# Shaping a nanobody against Paracoccus YjbR

The starting design is a nanobody (VHH) that lays its CDR3 across strands of the YjbR protein from Paracoccus and cups a neighbouring loop.

Target sequence: MSDVSPAAGALDGARAAWDCLQSVALPAGWRRDLTENGFIQHDLRFYHGDDWMFSAVMNQGWVLWYSRRPAIRAGLVDPAAMLDAFPDARWKDKGEVKLRLSDESQAQAVWDWTMGR

Starting design: ELQLVESGGGLVQAGGSLTVSCAASGRPSSDFITGWSRQAPGKERELVAVIFVSGALYYADTVKGRFTISRDNAKNTLYLQMNSLKPEDTAMYYCAAKDEDELLKDYWGQGTQVTVSG

Predicted structure:
Amino acid sequence: MSDVSPAAGALDGARAAWDCLQSVALPAGWRRDLTENGFIQHDLRFYHGDDWMFSAVMNQGWVLWYSRRPAIRAGLVDPAAMLDAFPDARWKDKGEVKLRLSDESQAQAVWDWTMGR
Amino acid sequence: ELQLVESGGGLVQAGGSLTVSCAASGRPSSDFITGWSRQAPGKERELVAVIFVSGALYYADTVKGRFTISRDNAKNTLYLQMNSLKPEDTAMYYCAAKDEDELLKDYWGQGTQVTVSG
């Protein structure tokens, strides 16, 4: 599969994770914007007011879910709790917490854990 | 930190061939998704070719069959071999990279101009 683009050729699971996050209902004051500028970038950004809280960035085999620093500062994501709830999550350099999502179930799970309490 | 420097651009006649190079330094380019984009005057930048970390390749439809992307790990250098060049291939060619674990951060070179005449 020498032709596969990250956006155009994403595996079915990664596409399903993406579609899930594109369709989740947002609370009042939240918005979701697609940003495609950059090198092979498909980035679905989640804002609360002016704060860029999360990104879902499509890759060939997964969606990379970012819990960004504003989400951590606001107490919406506790990094230690996230690492415990999602063992594959990574908190490099005490910055953003990142998690690979390989299917719809994983995408729904992280959204519900974060937003649906 | 990864740095990218392109070279090898120039003037070539239609139907000709040219290879552009991208010297990487600071980290091994094999750890990154790497590739080439191009921008012609007055146009948006377009993706040309990609080498994923897995080794999988991607080519834009406009260059498929004419262009070949490759990497020499010993020299930490990427190449784009361009055959059967057309005036429409005239553009600034940029080397780019992205870490699989930092998909929001891009690395870009300064670009090298390819001009296809005639």

Every structure here is a model, and every verdict on binding is a prediction drawn from it, not a measurement. Residues are numbered sequentially along each chain, not by an antibody scheme.

The target loop presents Phe39 and Ile40 to binder residues including Ile33, Leu47, Val50, Ala96 and Lys98. In CDR3, Leu103 and Leu104 cover the strands, while Asp101 and Glu102 form salt bridges with the target's Arg100 and Lys98. This design is the current lead, and all replacements are in the binder.

## The CDR3 acids and the rim of the site

What happens with Glu102→Tyr, which replaces the acid paired with target Lys98?

Computed binding goes down sharply, and the binder can no longer be placed reliably. Losing the charge that complements the lysine is a likely cause.

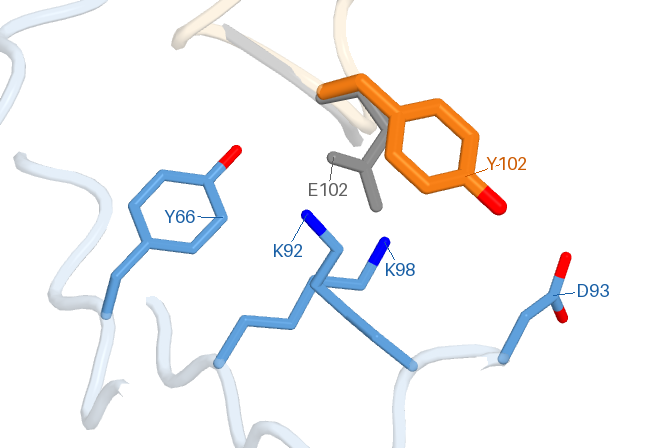
Glu102→Tyr near target Lys92 and Lys98, with the old side chain gray, the new one orange and target residues blue. Throughout, dashed lines are the polar contacts of just the one model drawn; only those that persist from model to model count as bonds in the text.

How does Ile33→Asn + Phe52→Tyr fare, given that Ile33 touches target Ile40 and Phe52 touches target Val4 and Pro6?

The modelled interface improves, and this variant becomes the current lead. Asn33 still meets Ile40, Tyr52 turns to target Gln60, and binder Lys98 trades its hydrogen bond to target Phe39 for one to Asn59. More polar groups may suit this rim, though neither replacement can be credited alone.

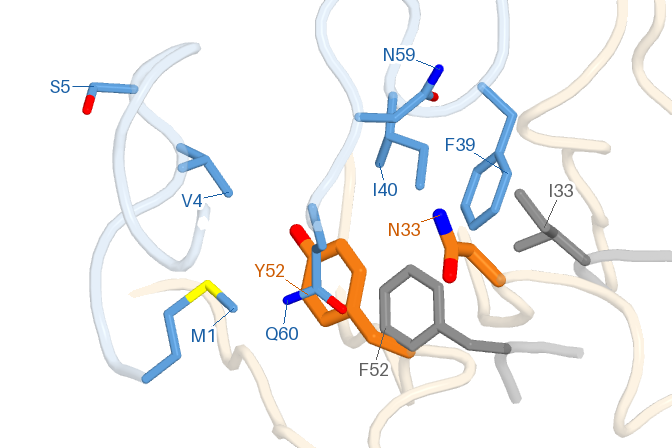
Ile33→Asn + Phe52→Tyr beside target Val4, Ile40 and Gln60.

Binder Thr34 and Tyr58 only graze target Phe39 and Val4, respectively. What follows from Thr34→Phe + Tyr58→Lys?

The variant is expected to be a much weaker binder. Phe34 still only grazes, Lys58 finds no lasting partner, and the binder moves, losing its hydrogen bond to target Asn59. Bulk at 34 might disturb the fold, but either replacement could be responsible.

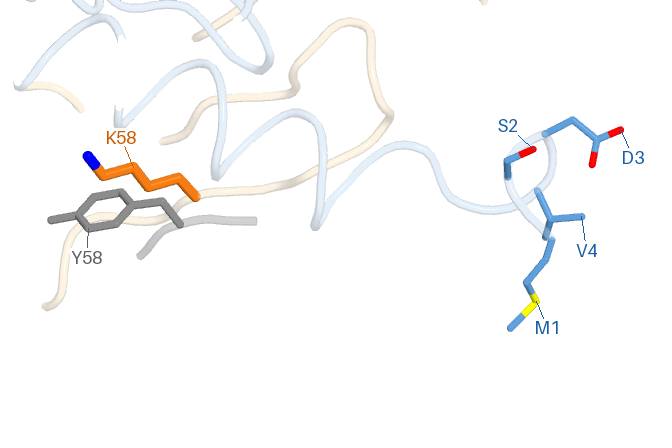
Tyr58→Lys near target Met1 through Val4.

What about Tyr52→Trp + Ser54→Gln + Asp106→Ser, where the first two old residues meet target Gln60 and Asp106 hydrogen-bonds to the target's Phe39 backbone?

Computed binding goes down. Binder Trp52 touches target Pro6 and Gln60, and Ser106 keeps the backbone bond, but Gln54 has no stable contact. The lost hydrogen bond from 54 to Gln60 may contribute.

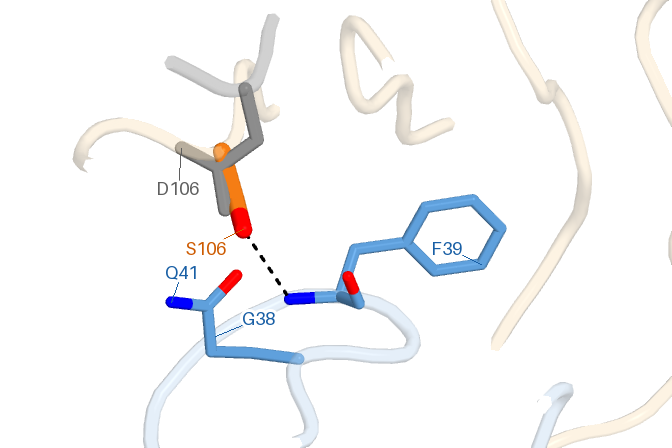
Asp106→Ser beside target Gly38, Phe39 and Gln41.

In the current lead, binder Glu102 pairs with target Lys92. What does Glu102→Asp do?

The modelled interface deteriorates greatly. Asp102 keeps that salt bridge, but its neighbour Asp101 loses one with target Lys98, and the hydrogen bond to target Asn59 disappears. The shorter acid probably tugs CDR3 out of place, so reach seems to matter as well as charge.

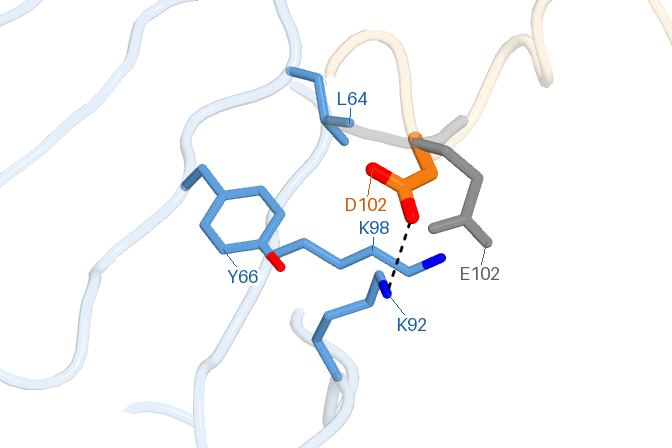
Glu102→Asp near target Tyr66, Lys92 and Lys98.

## Around the target's Phe39 loop

Binder Lys105 just brushes target Gln41. How does Lys105→Pro compare?

Computed binding goes up, making this the current lead. Pro105 rests against target Phe39, and the binder resettles so that Asn33 and Tyr52 hydrogen-bond to the target backbone at Phe39 and Gly38. Proline plausibly both stiffens CDR3 and offers the aromatic ring a nonpolar face.

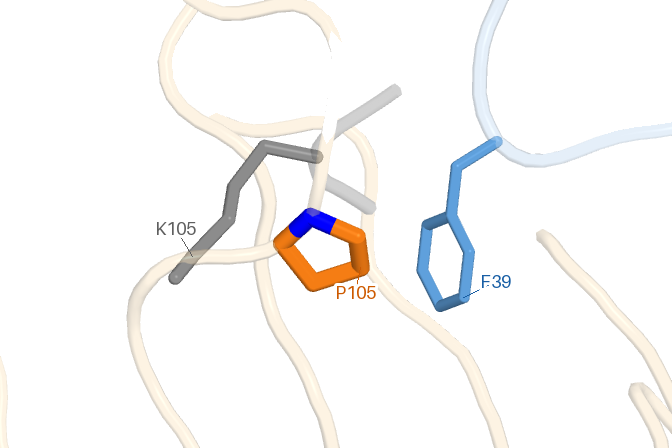
Lys105→Pro beside target Phe39.

What comes of Tyr52→Gln + Pro105→Phe, when Tyr52 bonds to target Gly38 and lies along Phe39 to Gln41, and Pro105 touches Phe39?

A far weaker binder is predicted. The nanobody shifts, leaving Gln52 skimming target Met58 and Phe105 against target Gln41, while Asn33 loses its backbone bond. Together the replacements appear to dismantle the pocket around Phe39.

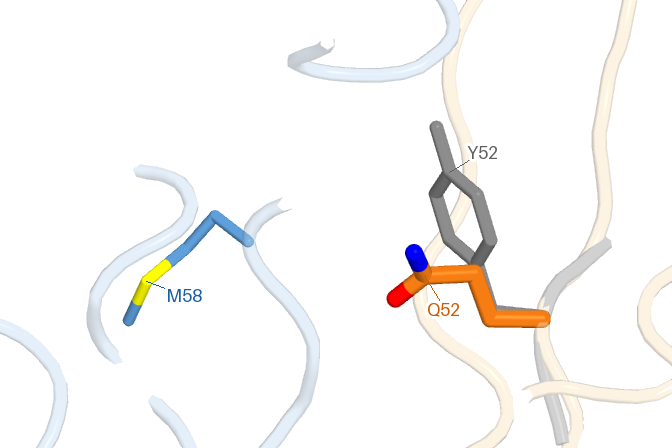
Tyr52→Gln near target Met58, with the old binder laid onto the new pose.

Binder Asn33 and Tyr52 both hydrogen-bond to the target loop's backbone. What if Asn33→Ile + Tyr52→Phe restores the starting residues?

The modelled interface deteriorates. In an altered pose both side chains touch target Ile40, but neither can form a hydrogen bond. This suggests that the exposed backbone rewards polar partners here.

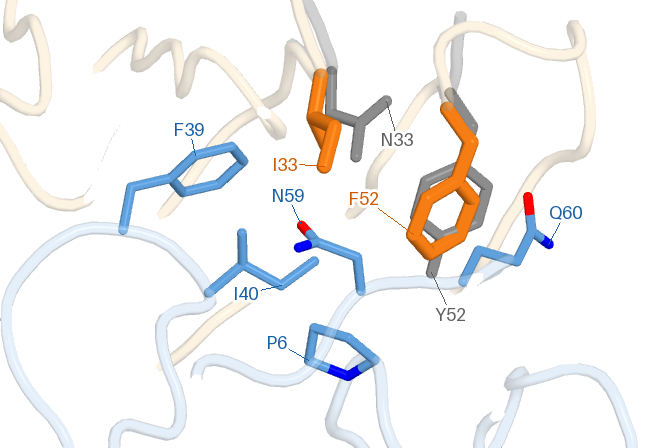
Asn33→Ile + Tyr52→Phe near target Phe39, Ile40 and Gln60, with the old binder laid onto the new pose.

## CDR2 and CDR3 along the strands

How does Ser54→Asn turn out, at a position that hydrogen-bonds to target Gln41?

Computed binding is essentially unchanged, so the current lead keeps serine. Asn54 preserves the bond and also touches target Gln60. Either small polar residue seems adequate.

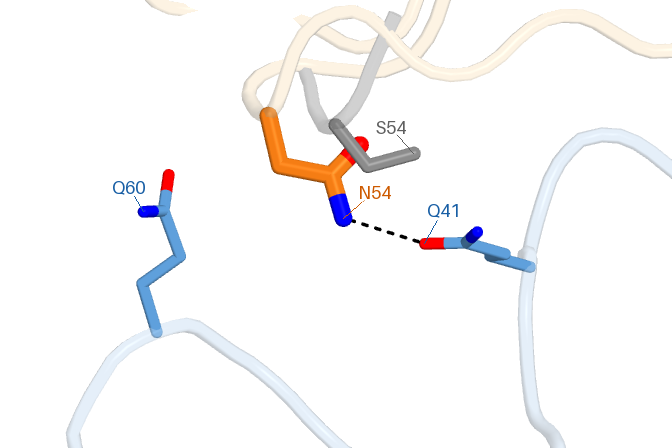
Ser54→Asn beside target Gln41 and Gln60.

And Ser54→Asn + Glu100→Thr + Asp101→Arg? Besides Ser54's bond, binder Glu100 touches target Asn59 and Trp62, while Asp101 holds target Lys98 and Arg100.

Here computed binding falls steeply. The binder moves, Thr100 meets target Ile40, and Arg101 meets target Asn59 and Trp62. The salt bridges from both 101 and 102 vanish, probably because a positive charge now faces a basic patch.

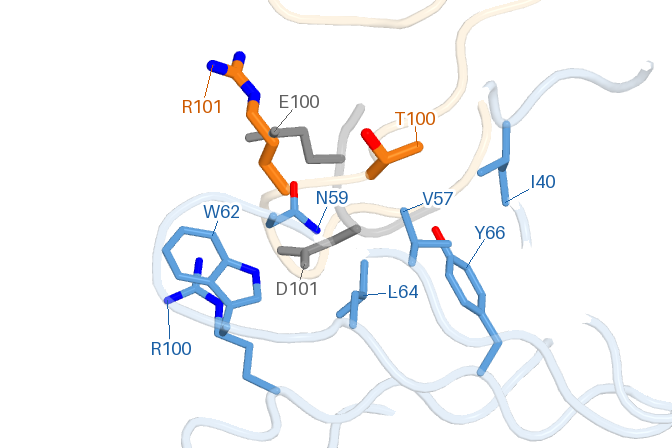
Glu100→Thr + Asp101→Arg near target Asn59, Trp62 and Arg100.

What about Ser54→Asn + Asp99→Glu + Leu104→Asp, where Ser54 bonds to target Gln41 and the other two currently have no lasting contact?

This variant is expected to be a stronger binder, and all three replacements pass into the current lead. Asn54 again meets target Gln41 and Gln60, while Glu99 and Asp104 remain unengaged. Since Asn54 alone is neutral, one or both acids probably contribute, but the contacts do not explain how.

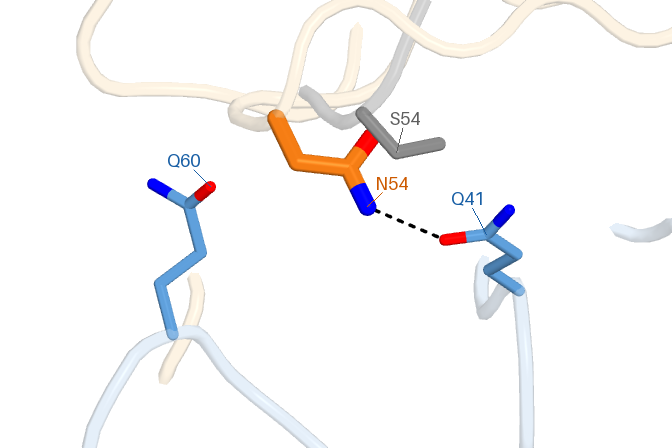
Ser54→Asn with target Gln41 and Gln60.

Binder Asn54 engages target Gln41 and Gln60, and Tyr58 leans on target Asn37. What results from Asn54→Phe + Tyr58→His?

The modelled interface deteriorates badly. Phe54 spreads over target Gly9, Ala10 and Met58 to Gln60, and His58 hydrogen-bonds to target Glu36. However, the Gln41 bond goes, and binder Leu103 leaves target Ser55 and Arg68. The new contacts apparently cannot repay those losses.

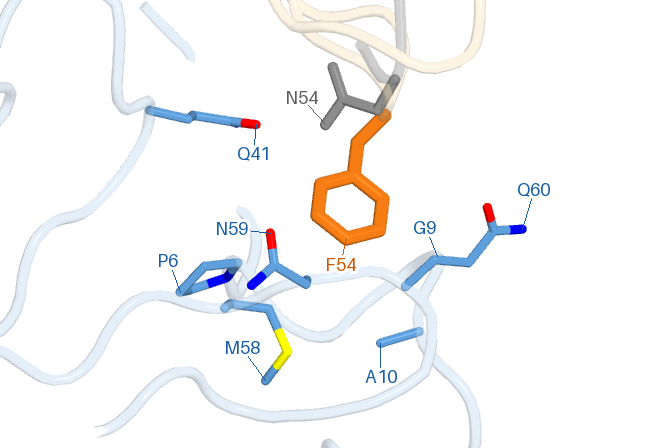
Asn54→Phe among target Gly9, Ala10, Gln41 and Gln60.

What is the effect of Asp101→Asn + Glu102→Val, at the acids paired with target Arg100, Lys92 and Lys98?

Computed binding drops heavily, and no dependable placement emerges. Neither new residue can form a salt bridge, which likely leaves CDR3 unanchored.

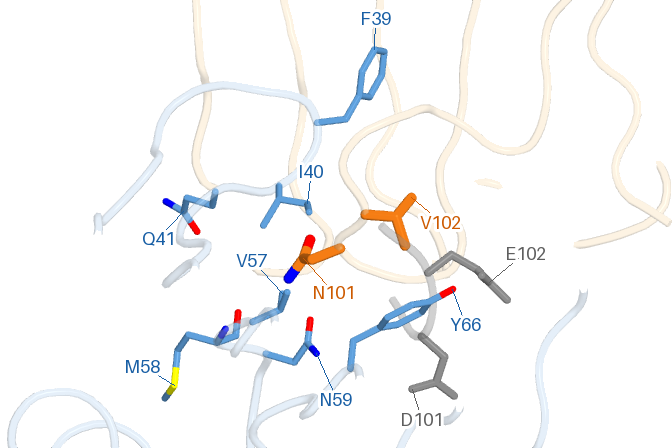
Asp101→Asn + Glu102→Val, laid onto the earlier design's pose, with target Val57, Asn59 and Tyr66.

## The pocket for target Phe39

Binder Asn33 and Tyr52 bond to the target loop, and Pro105 touches its Phe39. How does Asn33→Ile + Tyr52→Phe + Pro105→Asn fare?

It is predicted to bind much more weakly. The binder slides, with Ile33 on target Ile40, Phe52 on target Gly9 and Gln60, and Asn105 unengaged. Asp104 gains a salt bridge with target Arg45 but approaches the like-charged Asp43. A loosened hold on the loop is the probable cause.

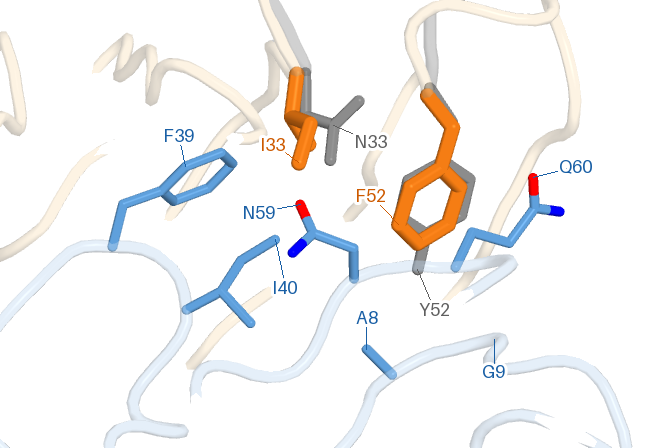
Asn33→Ile + Tyr52→Phe near target Gly9, Ile40 and Gln60, with the old binder laid onto the new pose.

What does Pro105→Ala do alone, at that same contact with target Phe39?

The modelled interface deteriorates severely. Ala105 makes no lasting contact, the binder drifts toward target Ile40, and Asn33 and Tyr52 both lose their backbone bonds. The proline ring thus seems to hold the pose that allows those bonds.

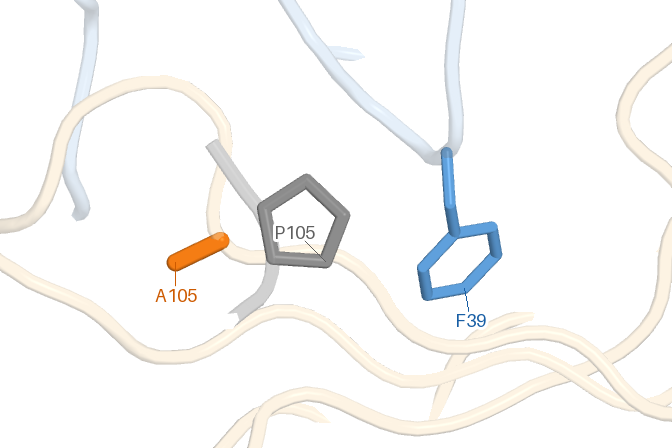
Pro105→Ala beside target Phe39.

## The basic patch and the Asn37 edge

How does Thr34→Met + Glu102→Arg compare, given that Thr34 grazes target Phe39 and Glu102 bridges target Lys92 and Lys98?

Computed binding goes down. Met34 remains peripheral, and binder residues 100 and 101 lose backbone hydrogen bonds. Arg102 sits near the like-charged Lys92 but pairs with target Asp93, which may cushion the loss.

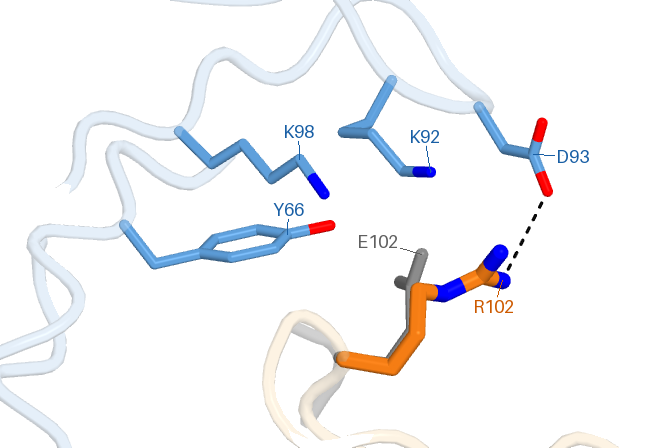
Glu102→Arg near target Lys92, Asp93 and Lys98.

What follows from Tyr52→Leu + Tyr58→Thr + Leu103→His? The tyrosines line the target between Asn37 and Gln41, and Leu103 nestles among the target's Ile40, Trp52, Ser55, Tyr66 and Arg68.

A far weaker binder is expected, and its position is too uncertain to assign contacts. Histidine may suit that partly aromatic hollow poorly, though losing the tyrosines could matter as much.

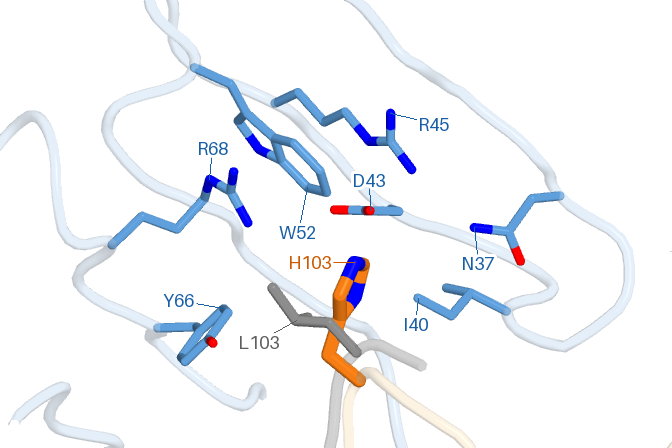
Leu103→His among target Ile40, Trp52, Tyr66 and Arg68.

What happens with Tyr58→Arg, which replaces the ring lying against target Asn37?

Computed binding goes down substantially. Arg58 touches target Glu36 without forming a salt bridge, and binder residues 54, 100 and 103 lose contacts with target Gln60, Trp62 and Trp52. The tyrosine may help seat the whole binder.

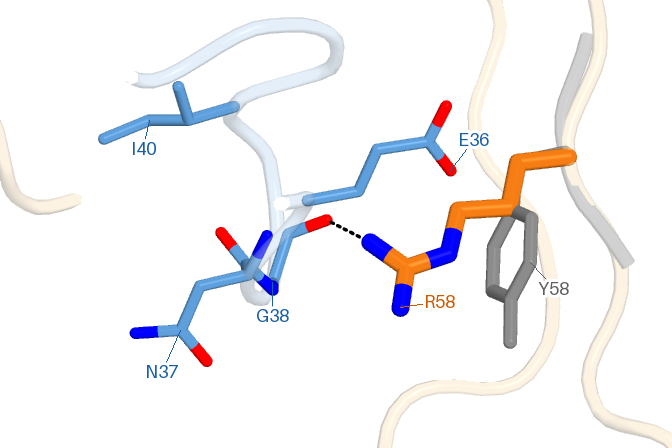
Tyr58→Arg near target Glu36, Asn37 and Gly38.

## The whole interface

The best design carries Ile33→Asn + Phe52→Tyr + Ser54→Asn + Asp99→Glu + Leu104→Asp + Lys105→Pro. Its interface is modelled with confidence, and it is expected to be a much stronger binder than the starting design.

Final design: ELQLVESGGGLVQAGGSLTVSCAASGRPSSDFNTGWSRQAPGKERELVAVIYVNGALYYADTVKGRFTISRDNAKNTLYLQMNSLKPEDTAMYYCAAKEEDELDPDYWGQGTQVTVSG

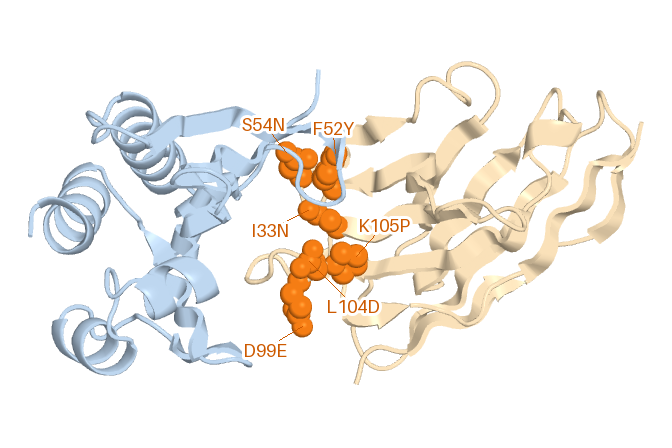
The final complex, with the target pale blue, the binder pale orange and side chains that differ from the start as orange spheres.

At the target's Phe39 loop, the predictions favor a nonpolar pocket with a polar rim. Binder Leu47, Val50, Ala96, Lys98 and Pro105 surround the ring, and alanine cannot stand in for that proline. The binder's Asn33 and Tyr52, supported as a pair, supply hydrogen bonds to the loop's backbone.

Along the strands, they favor binder Asp101 and Glu102 facing target Arg100, Lys92 and Lys98, with glutamate's full length at 102. They also favor keeping hydrophobic Leu103 in its hollow, tyrosine at 58 and a small hydrogen-bonding residue at 54. Binder Glu99 and Asp104 accompany a gain, but their role is unresolved.

The predictions argue against neutral or positive residues opposite the basic patch, arginine at 58, and bulky replacements that gain contact at the expense of established hydrogen bonds.